# Mutating a minibinder against a STAS domain protein

The target is a STAS domain-containing protein from Streptomycetaceae, and the sequence used may be just one domain of it. Its binding site spans helices and loops, mixing nonpolar side chains with acidic and basic ones.

Target sequence: MATTVTLDGELDLLTTARTTGLLAAAALTTSDIVVDLRSVTFMDATGLGPLVRTACQMGRRGGRVTLVVTDPWLERVLRLARLTDLFTVVRQCGDADTYCPRHA

Starting binder, 71 residues in three helices: MSELVEELKALRKNSKHYEEYKRASREAFEALVAAAEGPPNPERAEKILRQMARLQRKFIKYFAKKIKREQ

Predicted structure:
Amino acid sequence: MATTVTLDGELDLLTTARTTGLLAAAALTTSDIVVDLRSVTFMDATGLGPLVRTACQMGRRGGRVTLVVTDPWLERVLRLARLTDLFTVVRQCGDADTYCPRHA
Amino acid sequence: MSELVEELKALRKNSKHYEEYKRASREAFEALVAAAEGPPNPERAEKILRQMARLQRKFIKYFAKKIKREQ
Repeated sequence: MATTVTLDGELDLLTTARTTGLLAAAALTTSDIVVDLRSVTFMDATGLGPLVRTACQMGRRGGRVTLVVTDPWLERVLRLARLTDLFTVVRQCGDADTYCPRHA
Repeated sequence: MSELVEELKALRKNSKHYEEYKRASREAFEALVAAAEGPPNPERAEKILRQMARLQRKFIKYFAKKIKREQ
């Protein structure tokens, strides 16, 4: 059973403790976490950090972190950083999820 | 409360400079990621994030100083 964490607004230095806490709480109940980023308006390195660390943690348990992303910039950063191996990236929560990166 | 936290709070309240900060941050992050070397692994990801965090602190201080000059 997957747990969904929905984030919104800015993911930065001011919110990183809250984001970390939400992900840690989800990790207590599952190894399969869905993070919905569609309402996030800005993310920087301090916002991305907790996501990367949680993905590594879930991977060690044989689980995964799935990111729901529609922001073209965020999709590009994930692809350029080669973080698509750490996350499953989809454009929608639901039955027919599709991610079509231009480059690996 | 750290000085950097207060600087970021002040920056978020000034829409003109905050938009400039966000744009500069996005551009720098893309450039840093595009220039990164090595195999795709968690250690590389943490290194990229540490490098960007250092740049972000510089951006926050730079734009916070601009706001103070206008006040």

All structures and outcomes here come from computational predictions evaluated at the interface, not from measurements. Each trial mutates the best binder so far, called the parent sequence, and is compared with it.

## Leu4Asp and Glu30Lys

What do these charge changes do? Predicted binding is unchanged. Asp4 only grazes target Leu13, which Leu4 packed against. Glu30 contacted target Trp73 and formed a salt bridge with Arg76, whereas Lys30 puts like charges together. The contacts do not explain why this is tolerated.

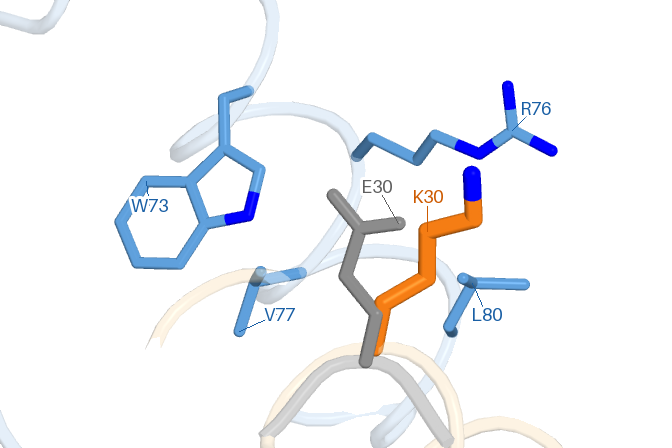
Glu30Lys near target Trp73 and Arg76, with the old side chain gray, the new one orange and target residues blue. Only one of the repeated predictions is pictured each time, with dashes for its possible hydrogen bonds; the discussion ignores those that don't recur across predictions.

## Arg12Met and Ala45Asn

How does this pair fare? It comes out behind in the prediction. In helix 1, Met12 still packs against target Leu14 but loses arginine's salt bridges to Glu10 and Asp12, a plausible cost. In helix 3, Asn45 reaches target Leu80, while binder Leu49 and Met52 lose packing.

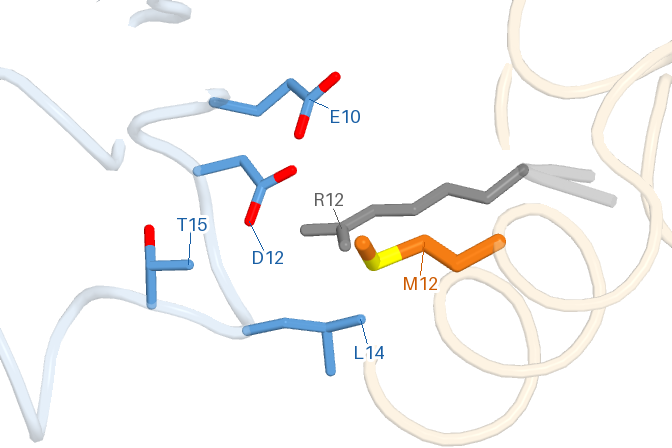
Arg12Met beside target Glu10, Asp12 and Leu14.

## Leu4Val and Tyr21Met

What follows from these smaller side chains? The pair is predicted to be neutral. Val4 preserves the contact with target Leu13. Met21, in helix 2, gives up tyrosine's packing against target Phe42, suggesting that this contact is dispensable.

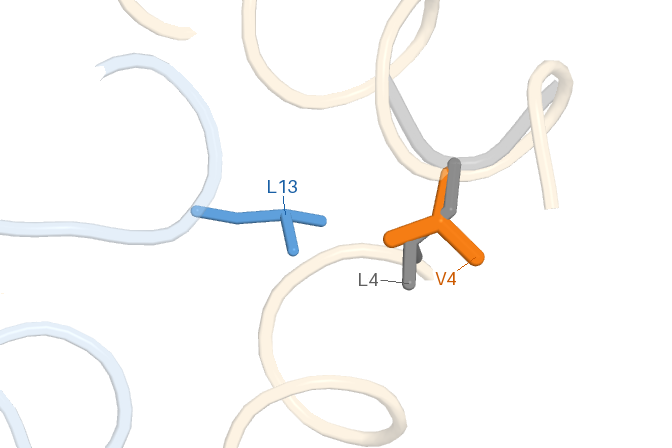
Leu4Val beside target Leu13.

## Arg26Tyr and Gln56Ser

Do these mutations help? Predicted binding is reduced. Tyr26 in helix 2 trades a salt bridge with target Asp71 for wider contact with Arg76, Val77 and Leu80. However, binder Phe29 and Glu30 stop packing against target Trp73, so the ring may displace its neighbors. Ser56 in helix 3 also loses glutamine's contact with target Asp44.

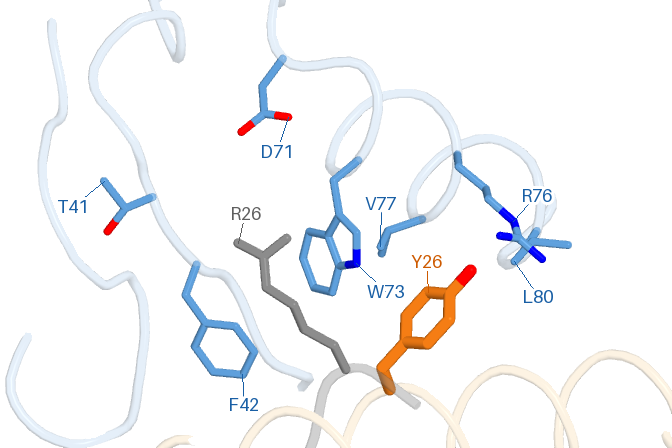
Arg26Tyr among target Asp71, Trp73, Arg76, Val77 and Leu80.

## Glu6Arg and Val33Ala

What is the effect here? The variant comes out ahead in the prediction and becomes the parent sequence. Position 6 has no steady target contact before or after. Ala33, in helix 2, keeps valine's packing against target Leu80 and Ala81, and binder Ile48 now reaches that alanine too. A smaller side chain may let the helices settle closer, though neither mutation is tested alone.

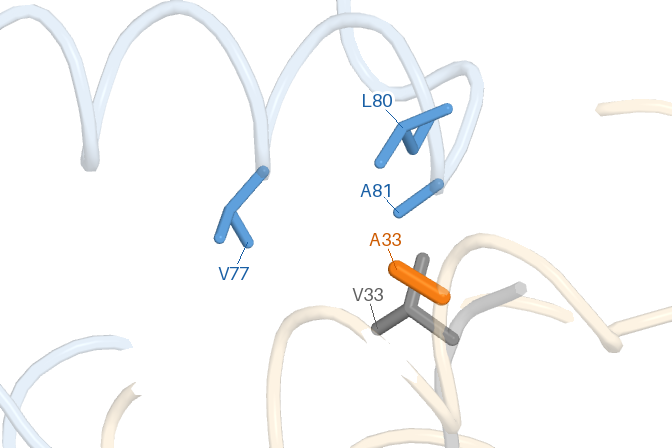
Val33Ala facing target Val77, Leu80 and Ala81.

## Tyr21Trp and Glu37Ser

How do a larger ring and a smaller loop residue perform? They are predicted to be deleterious. Trp21 packs against target Phe42 as tyrosine did, and neither residue at 37 steadily touches the target. The contacts offer no clear cause.

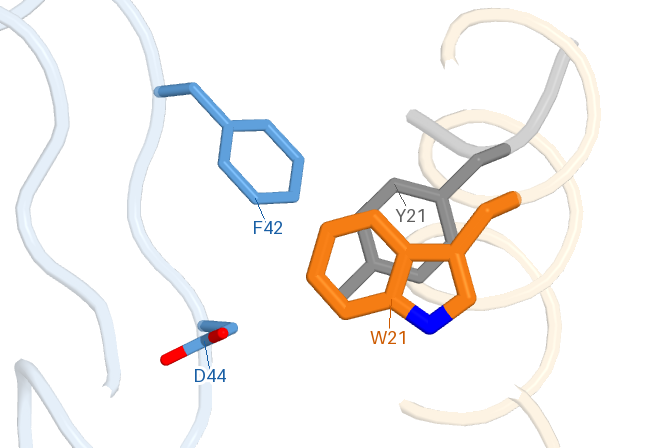
Tyr21Trp beside target Phe42 and Asp44.

## Tyr18Asn, Ala33Leu, Ala53Trp and Gln56Asn

What does this set do? Predicted binding is reduced. Asn18 in helix 2 loses tyrosine's hydrogen bond to target Glu10, while Asn56 keeps glutamine's contacts. Leu33 additionally reaches target Val77, and Trp53 in helix 3 reaches Leu13 and Thr46. Binder Val5 and Arg12 stop packing against target Leu14, so the added bulk may shift the binder.

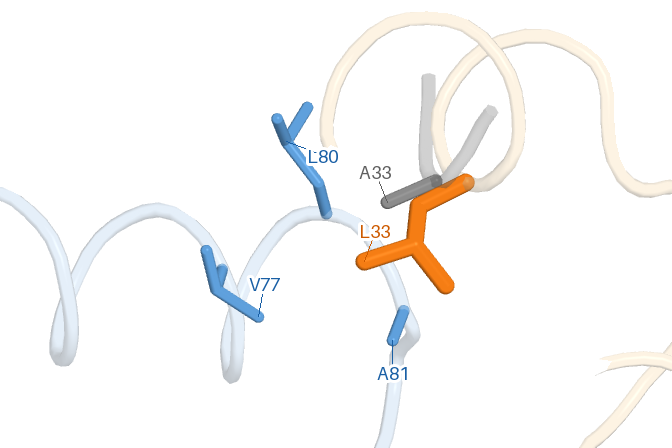
Ala33Leu facing target Val77, Leu80 and Ala81.

## Val5Lys and Phe29Leu

Does replacing these nonpolar residues matter? The prediction is essentially level. Lys5 in helix 1 packs against target Leu13 and Leu14 as valine did, presumably through its hydrocarbon stem. Leu29 in helix 2 keeps target Trp73 and touches Asp44, but loses Leu48 and Val77 without evident penalty.

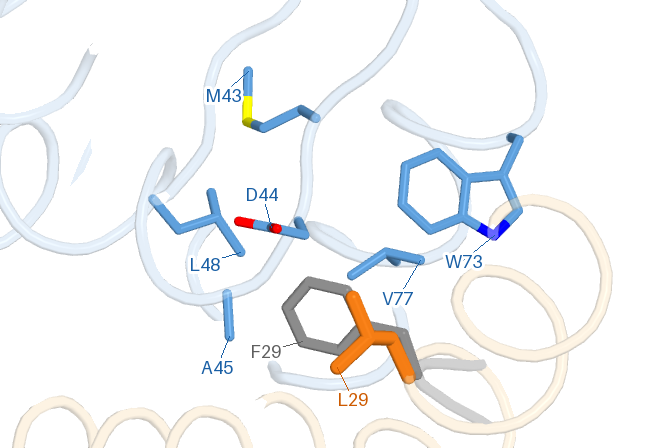
Phe29Leu near target Asp44, Leu48, Trp73 and Val77.

## Ser15Pro, Tyr21Phe, Arg26Lys and Gln56Asn

How does this combination compare? It is predicted to be neutral. Position 15 stays clear of the target, Phe21 still packs against target Phe42, and Asn56 hydrogen-bonds to target Asp44 instead of the Ala45 backbone. Lys26 loses arginine's hydrogen bonds and its salt bridge to target Asp71 but still packs against Phe42 and Trp73, which may be what matters.

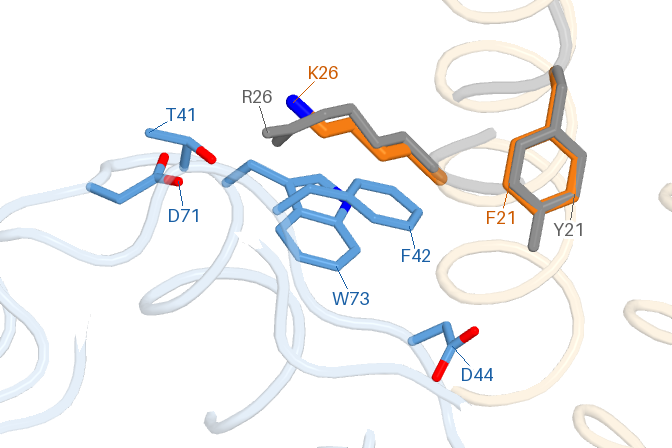
Arg26Lys and Tyr21Phe near target Phe42, Asp44, Asp71 and Trp73.

## Lys22Phe and Met52Leu

What happens with these hydrophobic replacements? Predicted binding is sharply reduced. Phe22 in helix 2 still meets target Phe42, and Leu52 in helix 3 still meets target Ala45, but binder Tyr18 and Arg26 lose hydrogen bonds to the target. A rigid ring or branched chain may fit poorly where a flexible one sat, though the contacts hardly explain so large a drop.

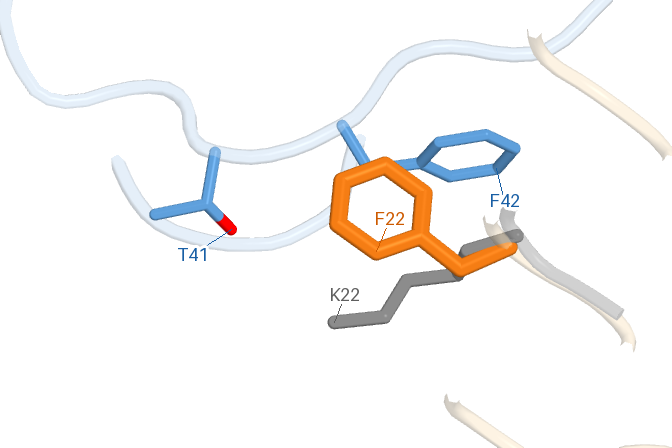
Lys22Phe beside target Thr41 and Phe42.

## Val5Lys, Arg12Lys, Tyr18His and Arg44Tyr

Do these mutations shift the outcome? Predicted binding is unchanged. Lys5 keeps its predecessor's packing, and Lys12 preserves the salt bridges to target Glu10 and Asp12. His18 largely loses contact with that glutamate, but binder Lys22 gains a salt bridge to it. Tyr44 in helix 3 gives up both a hydrogen bond to the target Ala81 backbone and a like-charge approach to Arg82, changes that may offset each other.

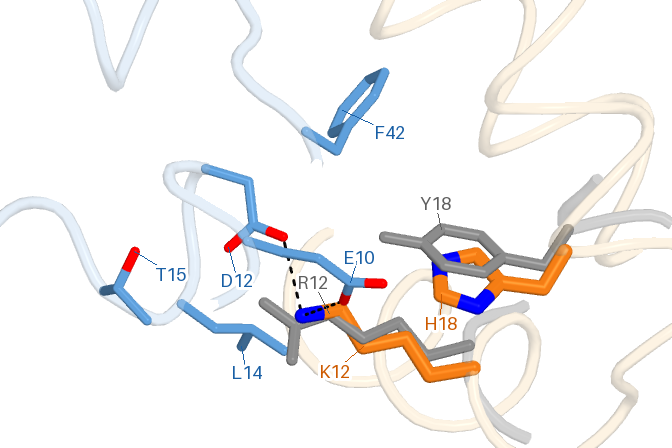
Arg12Lys and Tyr18His near target Glu10, Asp12 and Leu14.

## Glu37Ser and Gln56Asp

What does moving an acidic group do? It is predicted to be beneficial, and both mutations are carried forward. Ser37 has no steady target contact. Asp56 loses glutamine's hydrogen bond to the target Ala45 backbone and sits near the like-charged Asp44, which hardly explains a gain. The benefit may be indirect: binder Tyr21 now hydrogen-bonds to target Asp44, and binder Phe29 reaches target Ala45.

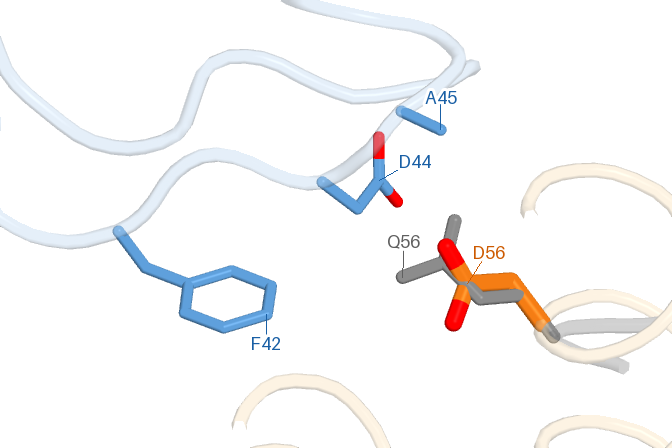
Gln56Asp beside target Asp44 and Ala45.

## Val5Lys and Arg12Lys

How do these lysines fare by themselves? The variant comes out level in the prediction. Lys5 retains packing against target Leu13 and Leu14, and Lys12 retains the salt bridges to target Glu10 and Asp12. Either basic residue seems to suit this acidic loop.

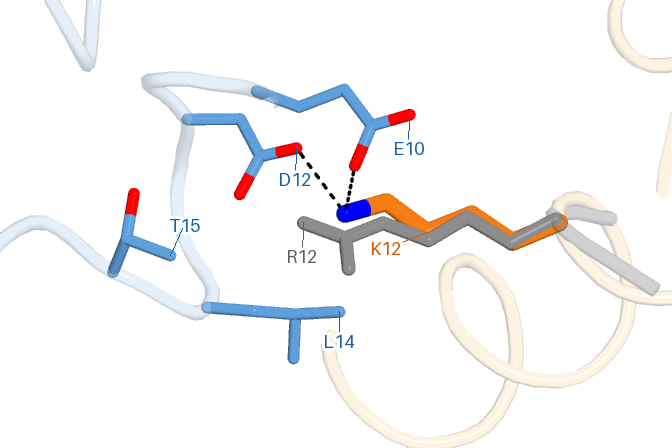
Arg12Lys beside target Glu10, Asp12 and Leu14.

## Arg12Tyr, Lys22Met, Glu46Gln and Met52Leu

What results from this set? It comes out far behind in the prediction, with no reliable binding arrangement from which to read new contacts. Tyrosine cannot reproduce the salt bridges of Arg12, while binder Glu46 only grazed target Arg53. Positions 22 and 52, which packed against target Phe42 and Ala45, also changed in the earlier large drop, so both are suspect.

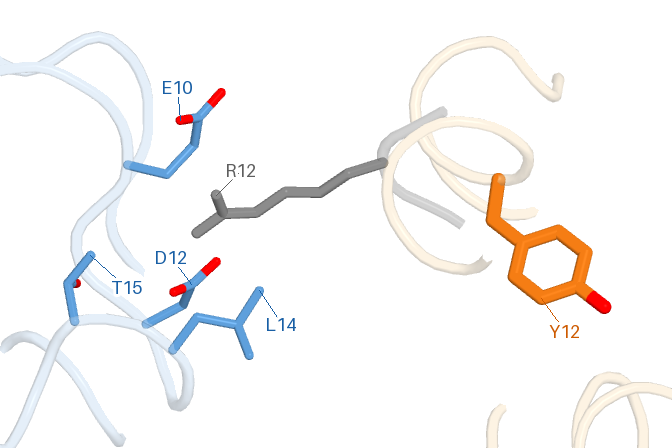
Arg12Tyr laid onto the parent's pose, near target Glu10, Asp12 and Leu14.

## Ala33Met, Pro39Lys, Pro40Ala and Asp56Asn

How do these mutations around the binder's second loop and beyond perform? Predicted binding is reduced. Met33 gains target Val77 but loses Ala81. Lys39 loses a glancing contact with target Arg82, and Ala40 meets target Leu83 instead of Arg82 and Asp85. Asn56 restores the hydrogen bond to the target Ala45 backbone. Bulk at 33 or a looser loop without its prolines could be responsible.

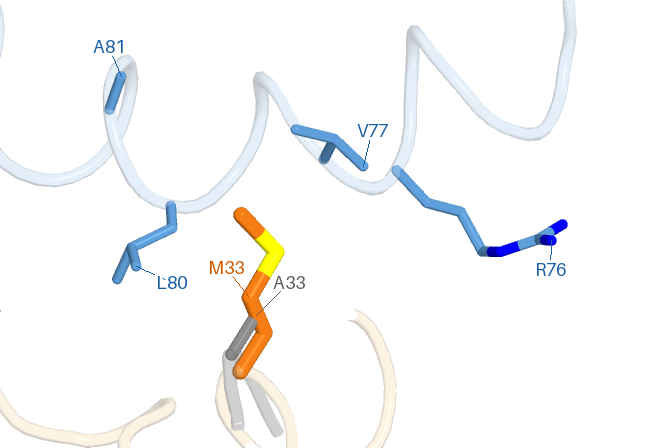
Ala33Met facing target Val77, Leu80 and Ala81.

## Tyr21Trp and Met52Ala

What if one side chain grows and another shrinks? The pair is predicted to be neutral. Trp21 keeps target Phe42 and replaces tyrosine's hydrogen bond to Asp44 with packing. Ala52 only brushes target Ala45, suggesting that methionine's packing there is not essential.

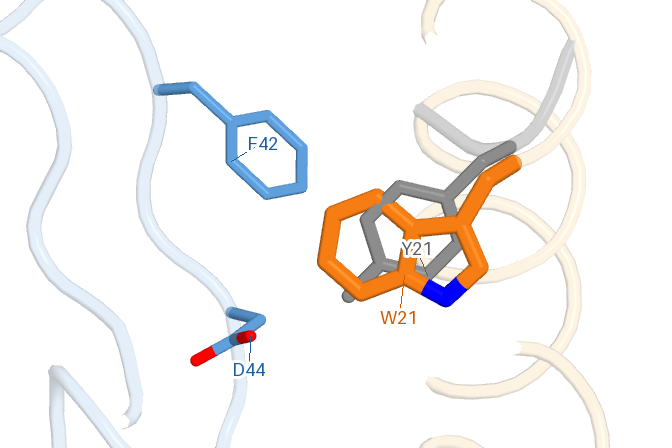
Tyr21Trp beside target Phe42 and Asp44.

## Val5Lys, Arg26Lys, Met52Ala and Ala53Ile

Where does this combination land? Predicted binding is improved, making it the new parent sequence. Lys5 and Lys26 keep the existing packing, although the salt bridge to target Asp71 goes. Ala52 retreats from target Ala45, while Ile53 packs against Ala45 and Thr46, which alanine only grazed. The other mutations all appeared in neutral trials, so isoleucine is a plausible, but not isolated, source of the gain.

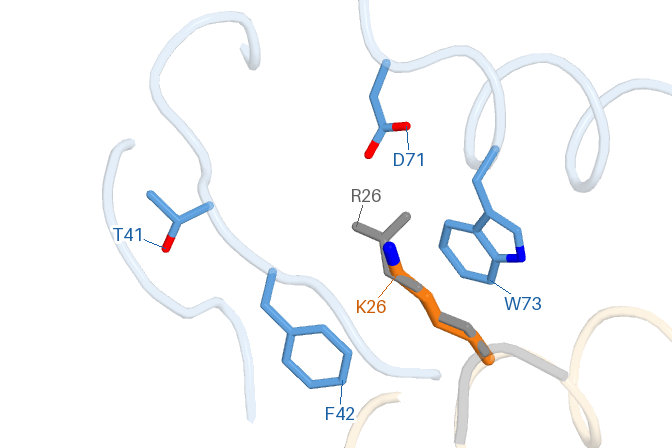
Arg26Lys near target Phe42, Asp71 and Trp73.

## Phe29Leu and Arg44Glu

What do a smaller side chain and a charge reversal bring? Predicted binding is unchanged. Leu29 holds target Trp73 and Val77 but loses Ala45 and Leu48. Glu44 drops arginine's contacts with target Ala81 and Arg82 and forms no salt bridge. Relief of repulsion may balance the lost packing.

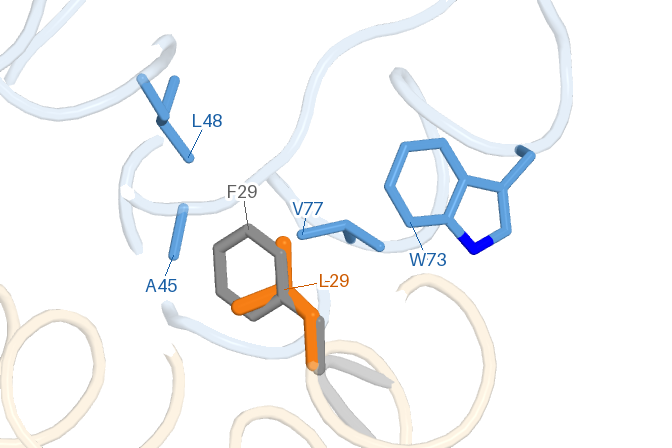
Phe29Leu among target Ala45, Leu48, Trp73 and Val77.

## Tyr21Trp and Ala35Gln

How does this pair compare? It is predicted to be deleterious. Trp21 again trades the hydrogen bond to target Asp44 for packing, and position 35 stays off the target. Binder Pro42 loses target Cys56, and binder Arg44 loses its hydrogen bond to target Ala81, hinting at a shift of helix 3.

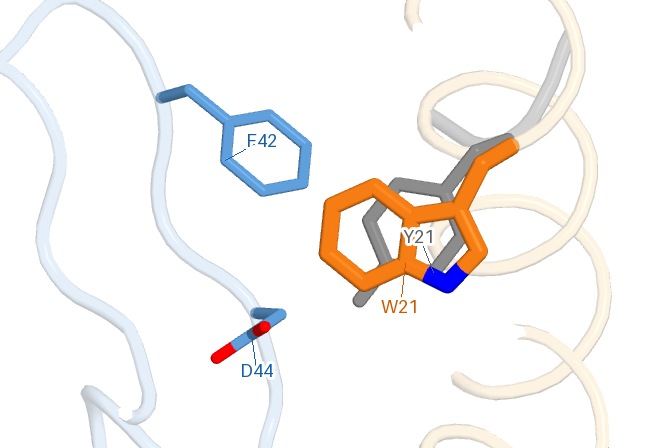
Tyr21Trp beside target Phe42 and Asp44.

## The resulting design

The best design carries Val5Lys, Glu6Arg, Arg26Lys, Val33Ala, Glu37Ser, Met52Ala, Ala53Ile and Gln56Asp. It comes out far ahead of the start in the prediction, with a confidently modelled interface.

Final sequence: MSELKRELKALRKNSKHYEEYKRASKEAFEALAAAASGPPNPERAEKILRQAIRLDRKFIKYFAKKIKREQ

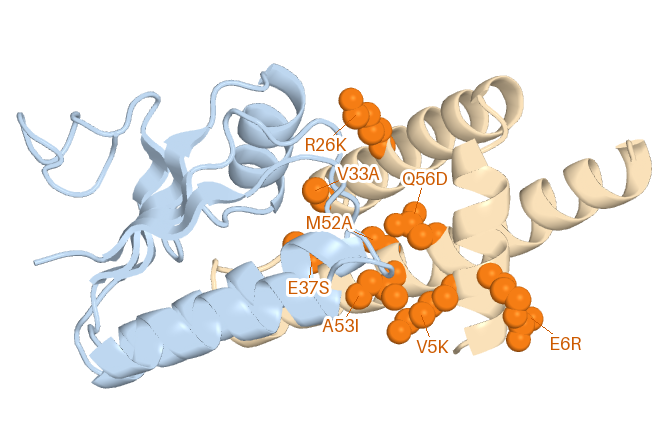
The final complex, with the target pale blue, the binder pale orange and side chains that differ from the start as orange spheres.

## What this target wants from a binder

Because mutations came in groups, these preferences are inferences. In helix 1, the predictions favor arginine or lysine at 12, facing target Glu10 and Asp12, and side chains with hydrocarbon surface at 5, 8 and 9 against the Leu13 and Leu14 loop.

In helix 2, they favor lysine at 22 and lysine or arginine at 26 against target Phe42, phenylalanine or leucine at 29 against Trp73, and a small alanine at 33 against Leu80 and Ala81. Tyrosine suits 21, where tryptophan never features in a gain.

In helix 3, Leu49 covers target Ala45, Leu48 and Val52, and the predictions favor Ala52 with Ile53 beside it. Asp56 accompanies a predicted gain despite its acidic neighbor, while position 44 tolerates varied side chains.

The predictions argue against an uncharged residue at 12, bulk at 33, removing the loop prolines and, most strongly, replacing Lys22 with a nonpolar residue alongside Met52Leu.